Q: Which surface of the target does the binder cover?

A: The target is a bacterial TonB C-terminal domain-containing protein. The binder, a 63-residue minibinder, covers one face of a helix, the short strand that follows it, and the hydrophobic strand at the target's C-terminus. Structures and outcomes here are all computed, with each verdict resting on a predicted interface and none on an experiment.

Q: Here is the target sequence: MNRIIAFLFLMTFCSCDFIEKKKVYSNDILEEELQAFNWNDVDEYPTFESCDTSLDNANKKVCFENTLRQILNENLAKYKIIVSEEIHDTIQLKITIDSKGVFVINDIVSHEVTQEEIPQLDSLLRKSLDALPKIYPAIKRSQQVKIQFSLPVIIIIN

And here is the starting binder: NKYEGLYLDLSESKKNGTKYWFLFPKNISKEELKKIYKSFKNKEIKEAFKEFLKEYYGIFEDE

The predicted pose of the binder on its target:
């Protein structure tokens, strides 16, 4: 009786460890791909032509993000807003930059209240990003590659 | 309420390096920014917004 119980306990313990490690490994890989959309998988980040190509990768990413922010702000700063309700939402901009550097918005996801209060926001974002400067694509193993990512934008209007 | 535009900026979480993009009314007052800070429930987003306020608006400099 006790030897059978001890043997079953040992076998169960080993199985749990194996299953746990396999799950953690699979989830970690999937999570990185979903979060980064290959940001952490590429050797060189995408780069606007206006950015210094001699920058290291960290500074290339900063230049890309700042350039994108600046372009968006040129249009966002001009748009007058009248809201009747508080807005507290996370807008998901689902973006692809293909192997030729073409920037595409696959989707813009937001709450219904945000869409109702700011009906022109979707078109304003798309228009701002439709005429971007030239982008050098991401590089992996010396090849130009496609990346996909989601840009979460937290909108707060009280 | 009527606002003259929107402003987009970003900040980074010290804990995990996640970039958070914040979109809020242009010409928002420091008092309204403090109210927004208090409204965040997620600790990582709240800390990223605090760091943004320190760097660009001088709020919470003594922390």
């Amino acid at each position: 009786m006790n030897r059978i119980i001890a043997f079953l306990f040992l076998m169960t313990f080993c199985s749990c460890d194996f299953i746990e490690k396999k799950k953690v490994y699979s989830n970690d890989i999937l999570e990185e791909e979903l979060q980064a959309f290959n940001w952490n998988d590429v050797d060189e980040y995408p780069t606007f032509e206006s950015c210094d190509t001699s920058l290291d990768n960290a500074n290339k990413k900063v230049c890309f993000e700042n350039t994108l922010r600046q372009i968006l702000n040129e249009n966002l700063a001009k748009y007058k807003i009248i809201v009747s309700e508080e807005i507290h939402d996370t807008i998901q901009l689902k973006i692809t930059i293909d192997s030729k550097g073409v920037f595409v918005i696959n989707d813009i996801v937001s709450h219904e209240v945000t869409q109702e209060e700011i009906p022109q926001l979707d078109s304003l974002l798309r228009k701002s990003l439709d005429a971007l400067p030239k982008i050098y694509p991401a590089i992996k193993r010396s090849q130009q590659v496609k990346i996909q990512f989601s840009l979460p934008v937290i909108i707060i209007i009280n | 309420n009527k606002y003259e535009g929107l402003y987009l900026d970003l900040s980074e979480s010290k804990k995990n390096g996640t970039k958070y993009w914040f979109l809020f009314p242009k010409n928002i007052s420091k008092e309204e920014l403090k109210k927004i800070y208090k409204s965040f429930k997620n600790k990582e987003i709240k800390e990223a917004f605090k760091e943004f306020l320190k760097e660009y608006y001088g709020i919470f400099e003594d922390e």

How do they meet?

A: The binder's first strand pairs with target I81 and V83. Its second runs along the target helix at R69, N73 and L76, and its third pairs with target I154 and I156. This design is the current lead until another outranks it.

Q: What does Y7L do in the second strand?

A: It is predicted to destabilize the complex. Y7 rests against target N73, whereas leucine finds no lasting contact. The binder shifts, losing L6's backbone hydrogen bond to target A77, L8's contact with target L76 and D9's salt bridge to target R69. The ring may help seat this strand.

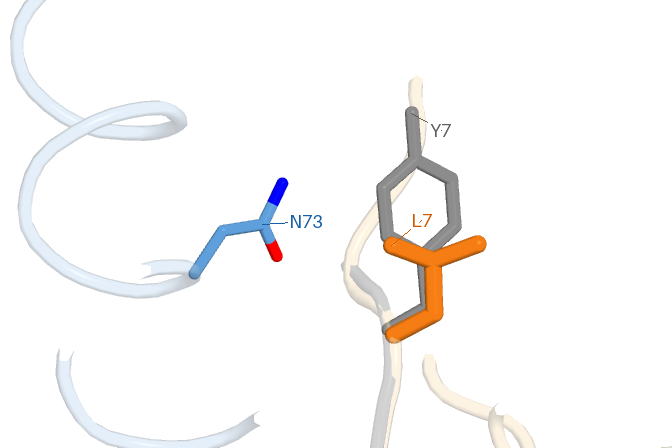
Y7L near target N73, with the old side chain gray, the new one orange and the target blue. In every panel, a dashed line is a polar contact in that particular model; the text goes by what most predictions agree on, which may be fewer bonds.

Q: And N1Y together with W21L?

A: The pair is predicted to destabilize the complex greatly. N1 hydrogen-bonds to the backbone of target V83 and N158, while W21, in the third strand, spans target E65, L68, R69, L151 and V153. The edited binder cannot be placed reliably, and this design doesn't separate the edits.

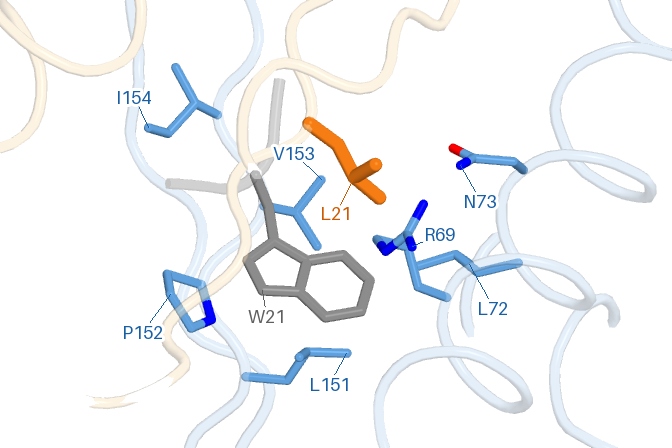
W21L among target R69, L72, N73 and L151 to I154.

Q: What about W21A alone?

A: Strong destabilization is predicted, with no dependable pose. Alanine cannot reach from the target's strand to its helix as tryptophan does, and the starting design seems to rely on that reach.

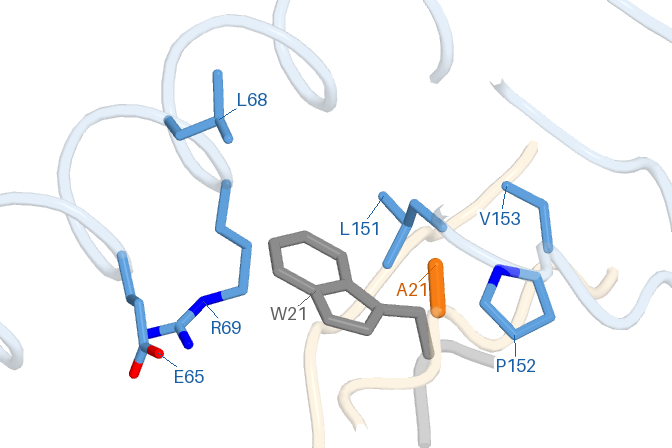
W21A beside target E65, L68, R69, L151 and V153.

Q: How does G5Y fare?

A: It is predicted to destabilize the complex severely. G5 sits in a loop, just grazing target L76, A77 and Y79, and with tyrosine the binder's placement is uncertain. The turn may need glycine's flexibility or lack room for a ring.

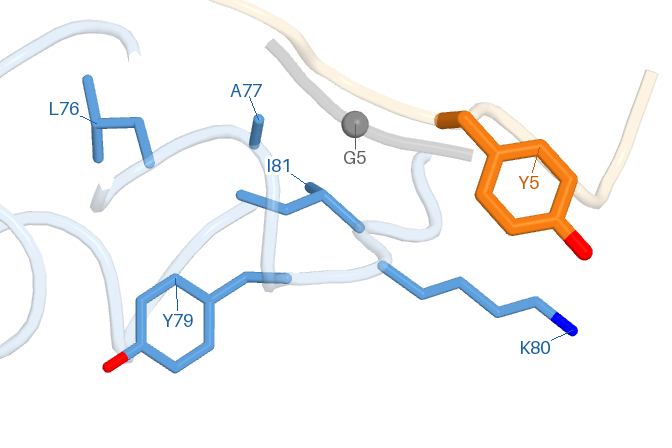
G5Y beside target L76, A77 and Y79 to I81.

Q: Suppose W21F comes with K26V?

A: That design is predicted to be far less stable as a complex. Phenylalanine offers a smaller ring than W21, and valine replaces a loop lysine that lies against target A77. No trustworthy pose emerges, so neither edit can be singled out.

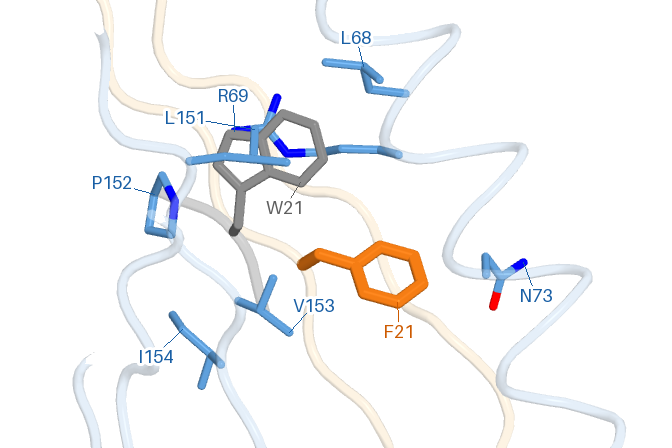
W21F near target L68, R69, L151 and V153.

Q: What happens with L23M in the third strand?

A: Predicted stability is about unchanged. Methionine, also hydrophobic, keeps leucine's contacts with target V153 and I155 and its backbone bonds to I154 and I156. Binder G5 gains a backbone bond to target Y79 as L6 loses one to target A77. The edit is not kept.

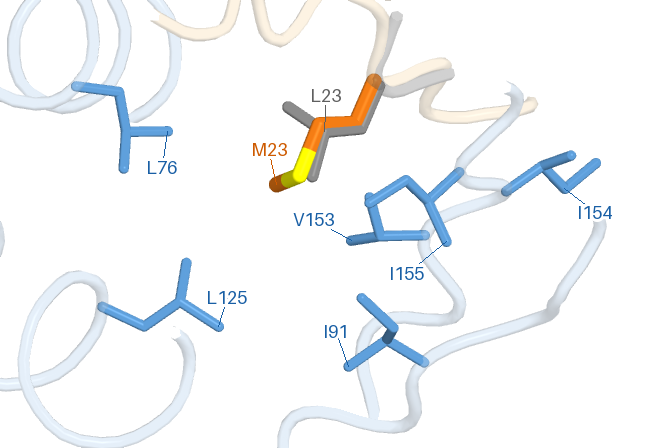
L23M among target L76, I91, V153 and I155.

Q: And N1F?

A: The prediction is a large destabilization. Phenylalanine cannot make asparagine's side-chain hydrogen bond to target N158, and its ring may fit poorly at the strand's end. Without a reliable pose, that remains an inference.

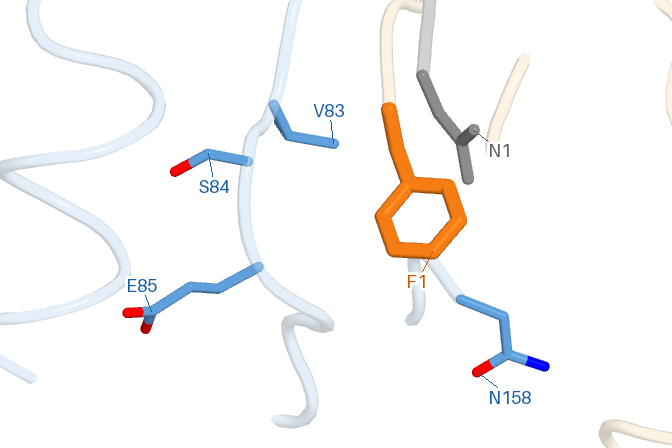
N1F laid onto the earlier design's pose, near target V83, E85 and N158.

Q: What about N1Q?

A: This edit is predicted to stabilize the complex, and the design becomes the current lead. Glutamine keeps the backbone pairing with target V83 but drops the bond to N158, which therefore looks dispensable. Binder L10 also gains contact with target R69, though the local contacts don't explain the improvement.

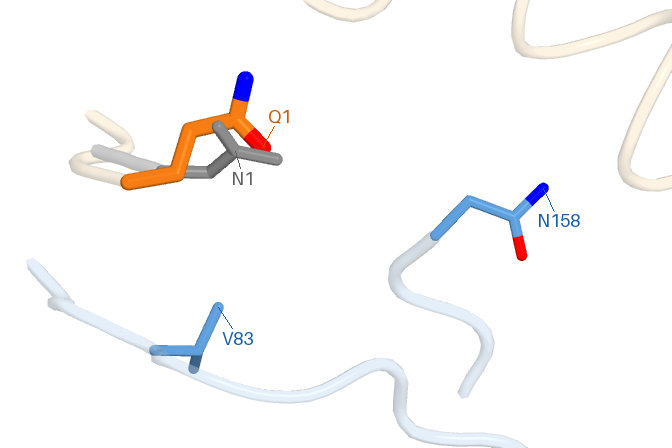
N1Q beside target V83 and N158.

Q: With Q1 in place, what does F52M do?

A: It is predicted to stabilize the complex further and joins the current lead. Neither residue at this position in the binder's second helix touches the target consistently, and D9 loses its salt bridge to target R69. The contacts offer no explanation, but packing within the binder may change.

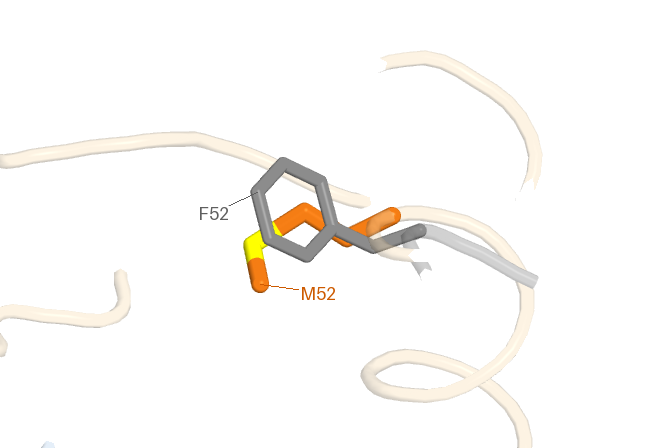
F52M, with no target residue close enough to be drawn.

Q: How about F22Y in the third strand?

A: Destabilization is predicted. Both rings lie on target I154. Binder E32 gains a hydrogen bond to target N158, but L6 loses its backbone bond to target A77 and L10 leaves target E65. The added hydroxyl may suit this hydrophobic spot poorly.

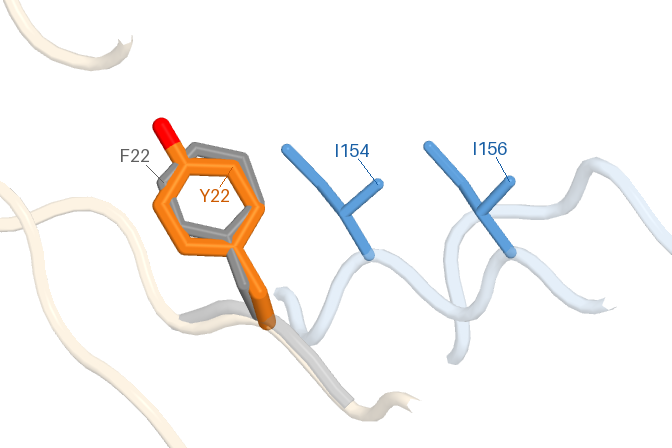
F22Y beside target I154 and I156.

Q: What if Y3K and Y7P come together?

A: They are predicted to destabilize the complex sharply. Y3 pairs with target I81 and covers I81, V83 and I157; lysine instead pairs with V83 and forms a salt bridge with target E86. Y7 contacts target R69 and N73, while proline sits against A77. The binder shifts, and Q1 and L6 lose their backbone bonds to the target. New contacts along the second strand apparently fail to compensate, and either edit could be responsible.

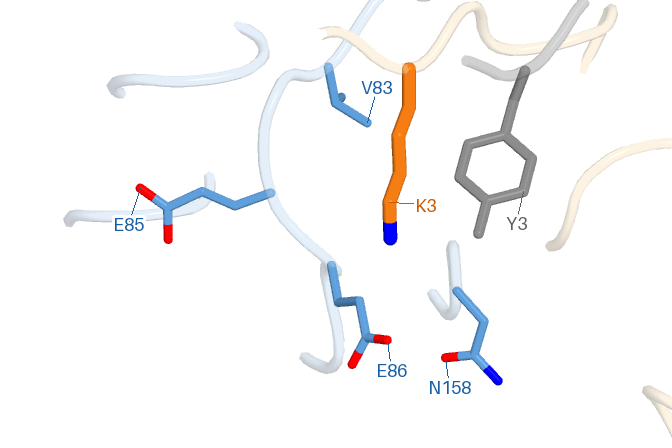
Y3K near target V83, E86 and N158, with the old binder laid onto the new pose.

Q: And Y3Q with L23V?

A: A much less stable complex is predicted. Q3 touches only target I157, giving up the pairing with I81 and the contact with V83. V23 retains leucine's contacts, while binder W21 trades target E65 for L72. The visible losses point toward position 3, but the smaller valine may contribute.

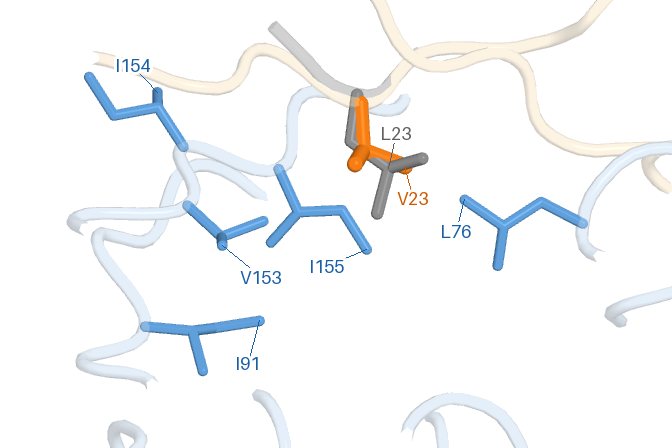
L23V among target L76, I91, V153 and I155.

Q: What does L23P do?

A: It is predicted to destabilize the complex heavily, leaving no credible pose. L23 pairs with target I154 and I156 through its backbone. Proline has no amide hydrogen to donate, so it probably breaks that pairing.

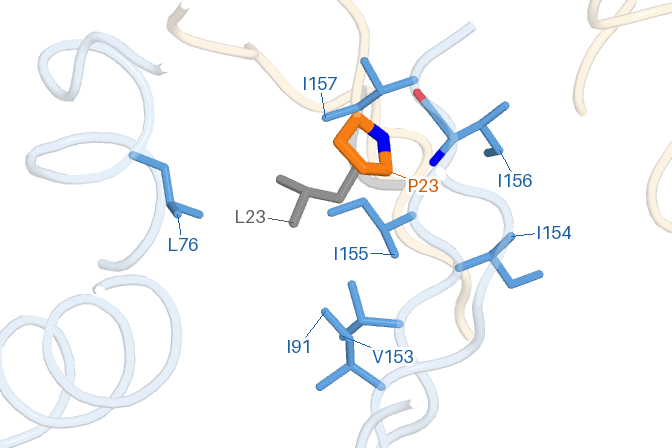
L23P laid onto the earlier design's pose, beside target V153 to I157.

Q: How do F22I and K35I fare together?

A: The predicted destabilization is large. F22 lies on target I154, while K35, in the binder's first helix, only brushes target N158. The new arrangement is uncertain. Losing the ring is a plausible cause, although neither edit appears alone.

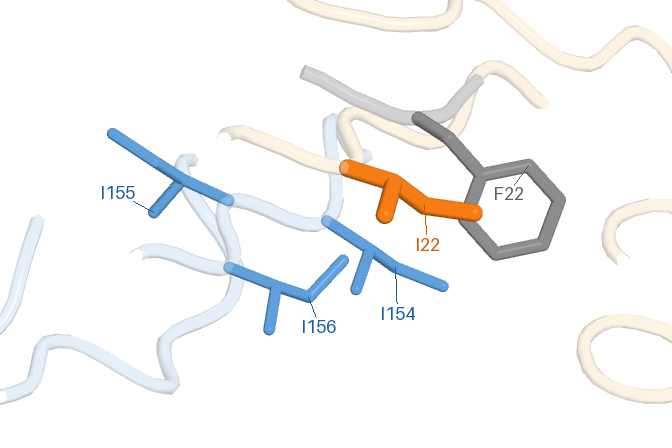
F22I laid onto the earlier design's pose, near target I154, I155 and I156.

Q: What about W21R?

A: Arginine is predicted to destabilize the complex greatly, and the binder has no well-defined placement. The edit would put a positive charge near target R69 and the hydrophobic L68 and L151, a likely mismatch despite nearby E65.

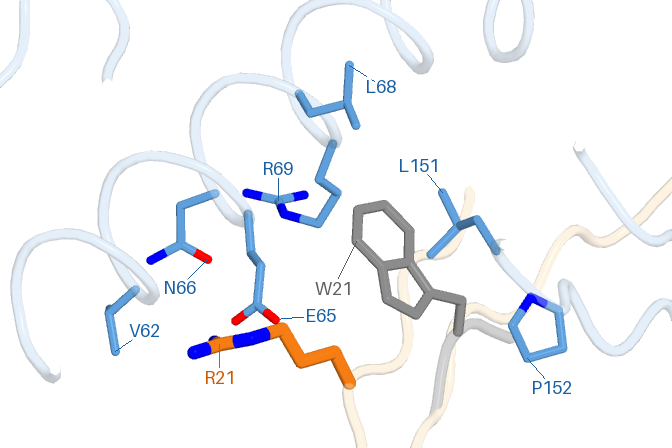
W21R laid onto the earlier design's pose, among target E65, L68, R69 and L151.

Q: And K19L with F22V?

A: Together they are predicted to cause a steep loss of stability. Leucine cannot form K19's salt bridge with target E65, and valine offers target I154 less surface than F22 does. With no reliable pose, either or both may matter.

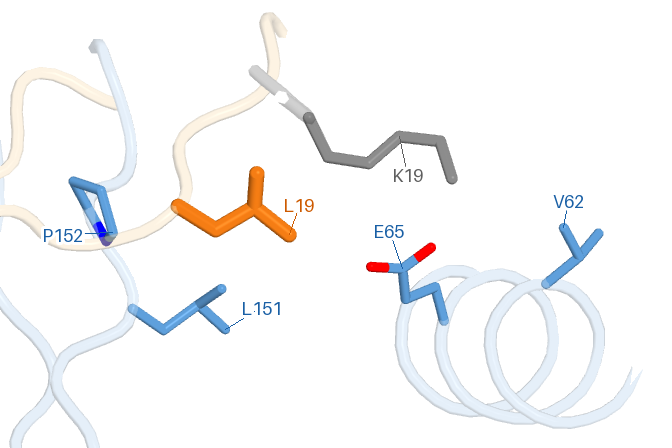
K19L laid onto the earlier design's pose, near target V62, E65, L151 and P152.

Q: What does Q1D change?

A: It is predicted to leave stability much the same, so Q1 stays. Aspartate keeps the bond to target V83, which needs only the backbone.

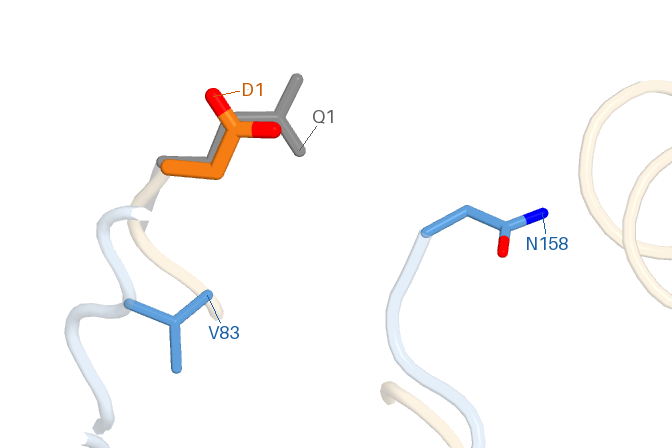
Q1D beside target V83 and N158.

Q: How about K14P with W21A?

A: This pair is predicted to stabilize the complex, and both edits enter the current lead. Position 14, in a loop, has no lasting target contact before or after. A21 lets go of target E65, L68 and R69 but keeps L151, V153 and the pairing with I154, and adds a backbone bond to target P152. Binder Y20 also meets P152, and D9 regains its salt bridge to target R69, although K19 comes near the like-charged target K61.

Alanine may let the strands pair more closely. Since W21A is strongly unfavorable in the starting design, it seems to need support from P14, Q1 or M52. Proline could stiffen the loop, but no design isolates it.

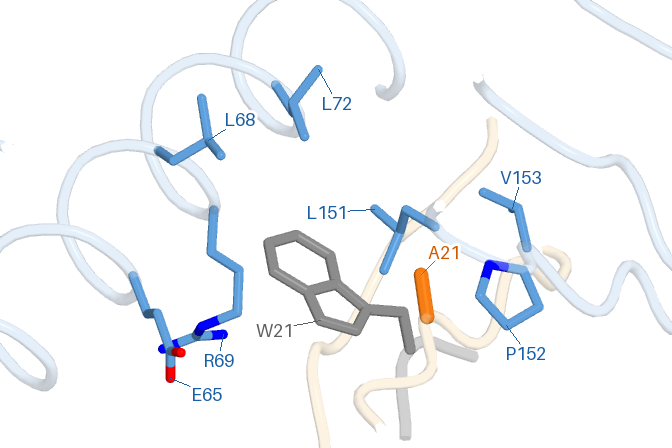
W21A among target E65, L68, R69 and L151 to V153.

Q: And Q1I?

A: The edit is predicted to be roughly neutral and is not kept. Isoleucine makes the same backbone bond to target V83 as glutamine, suggesting that this position need not be polar.

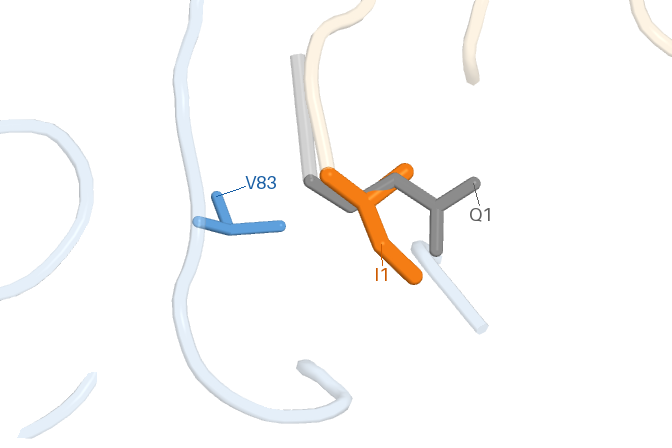
Q1I beside target V83.

Q: Which design ranks best overall?

A: The one carrying N1Q, K14P, W21A and F52M, predicted to form a far more stable complex than the start, with a confidently modelled interface. Its sequence is: QKYEGLYLDLSESPKNGTKYAFLFPKNISKEELKKIYKSFKNKEIKEAFKEMLKEYYGIFEDE

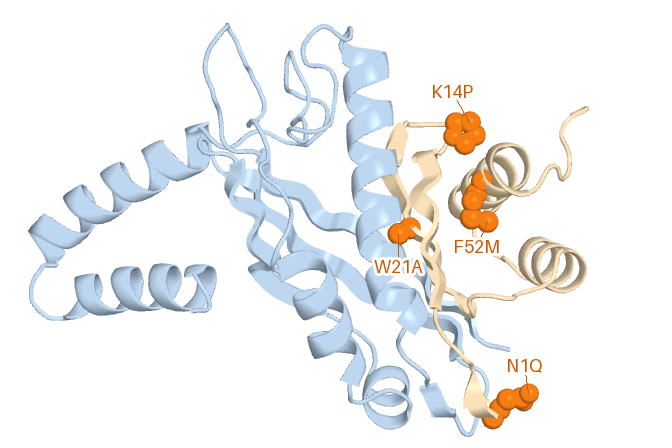
The whole final complex, with the target pale blue, the binder pale orange and side chains that differ from the start as orange spheres.

Q: So what does this target want from a binder?

A: The predictions favor backbone hydrogen bonds from binder positions 1 and 3 to target V83 and I81, from 6 to L76 and A77, and from 21 and 23 to P152, I154 and I156. Around those bonds they favor tyrosine at 3 and 7, glycine at 5, phenylalanine at 22, and leucine or methionine at 23. In the best design, binder E4, D9, E12 and K19 also meet opposite charges on target K80, R69, K61 and E65.

Position 1 accepts glutamine, aspartate or isoleucine, and methionine is preferred to phenylalanine at 52. Position 21 depends on context: tryptophan suits the starting design, while alanine works alongside Q1, P14 and M52. The predictions disfavor phenylalanine at 1, tyrosine at 5 or 22, leucine at 7, arginine at 21, proline at 23, and combinations that remove the ring at 3 or 22.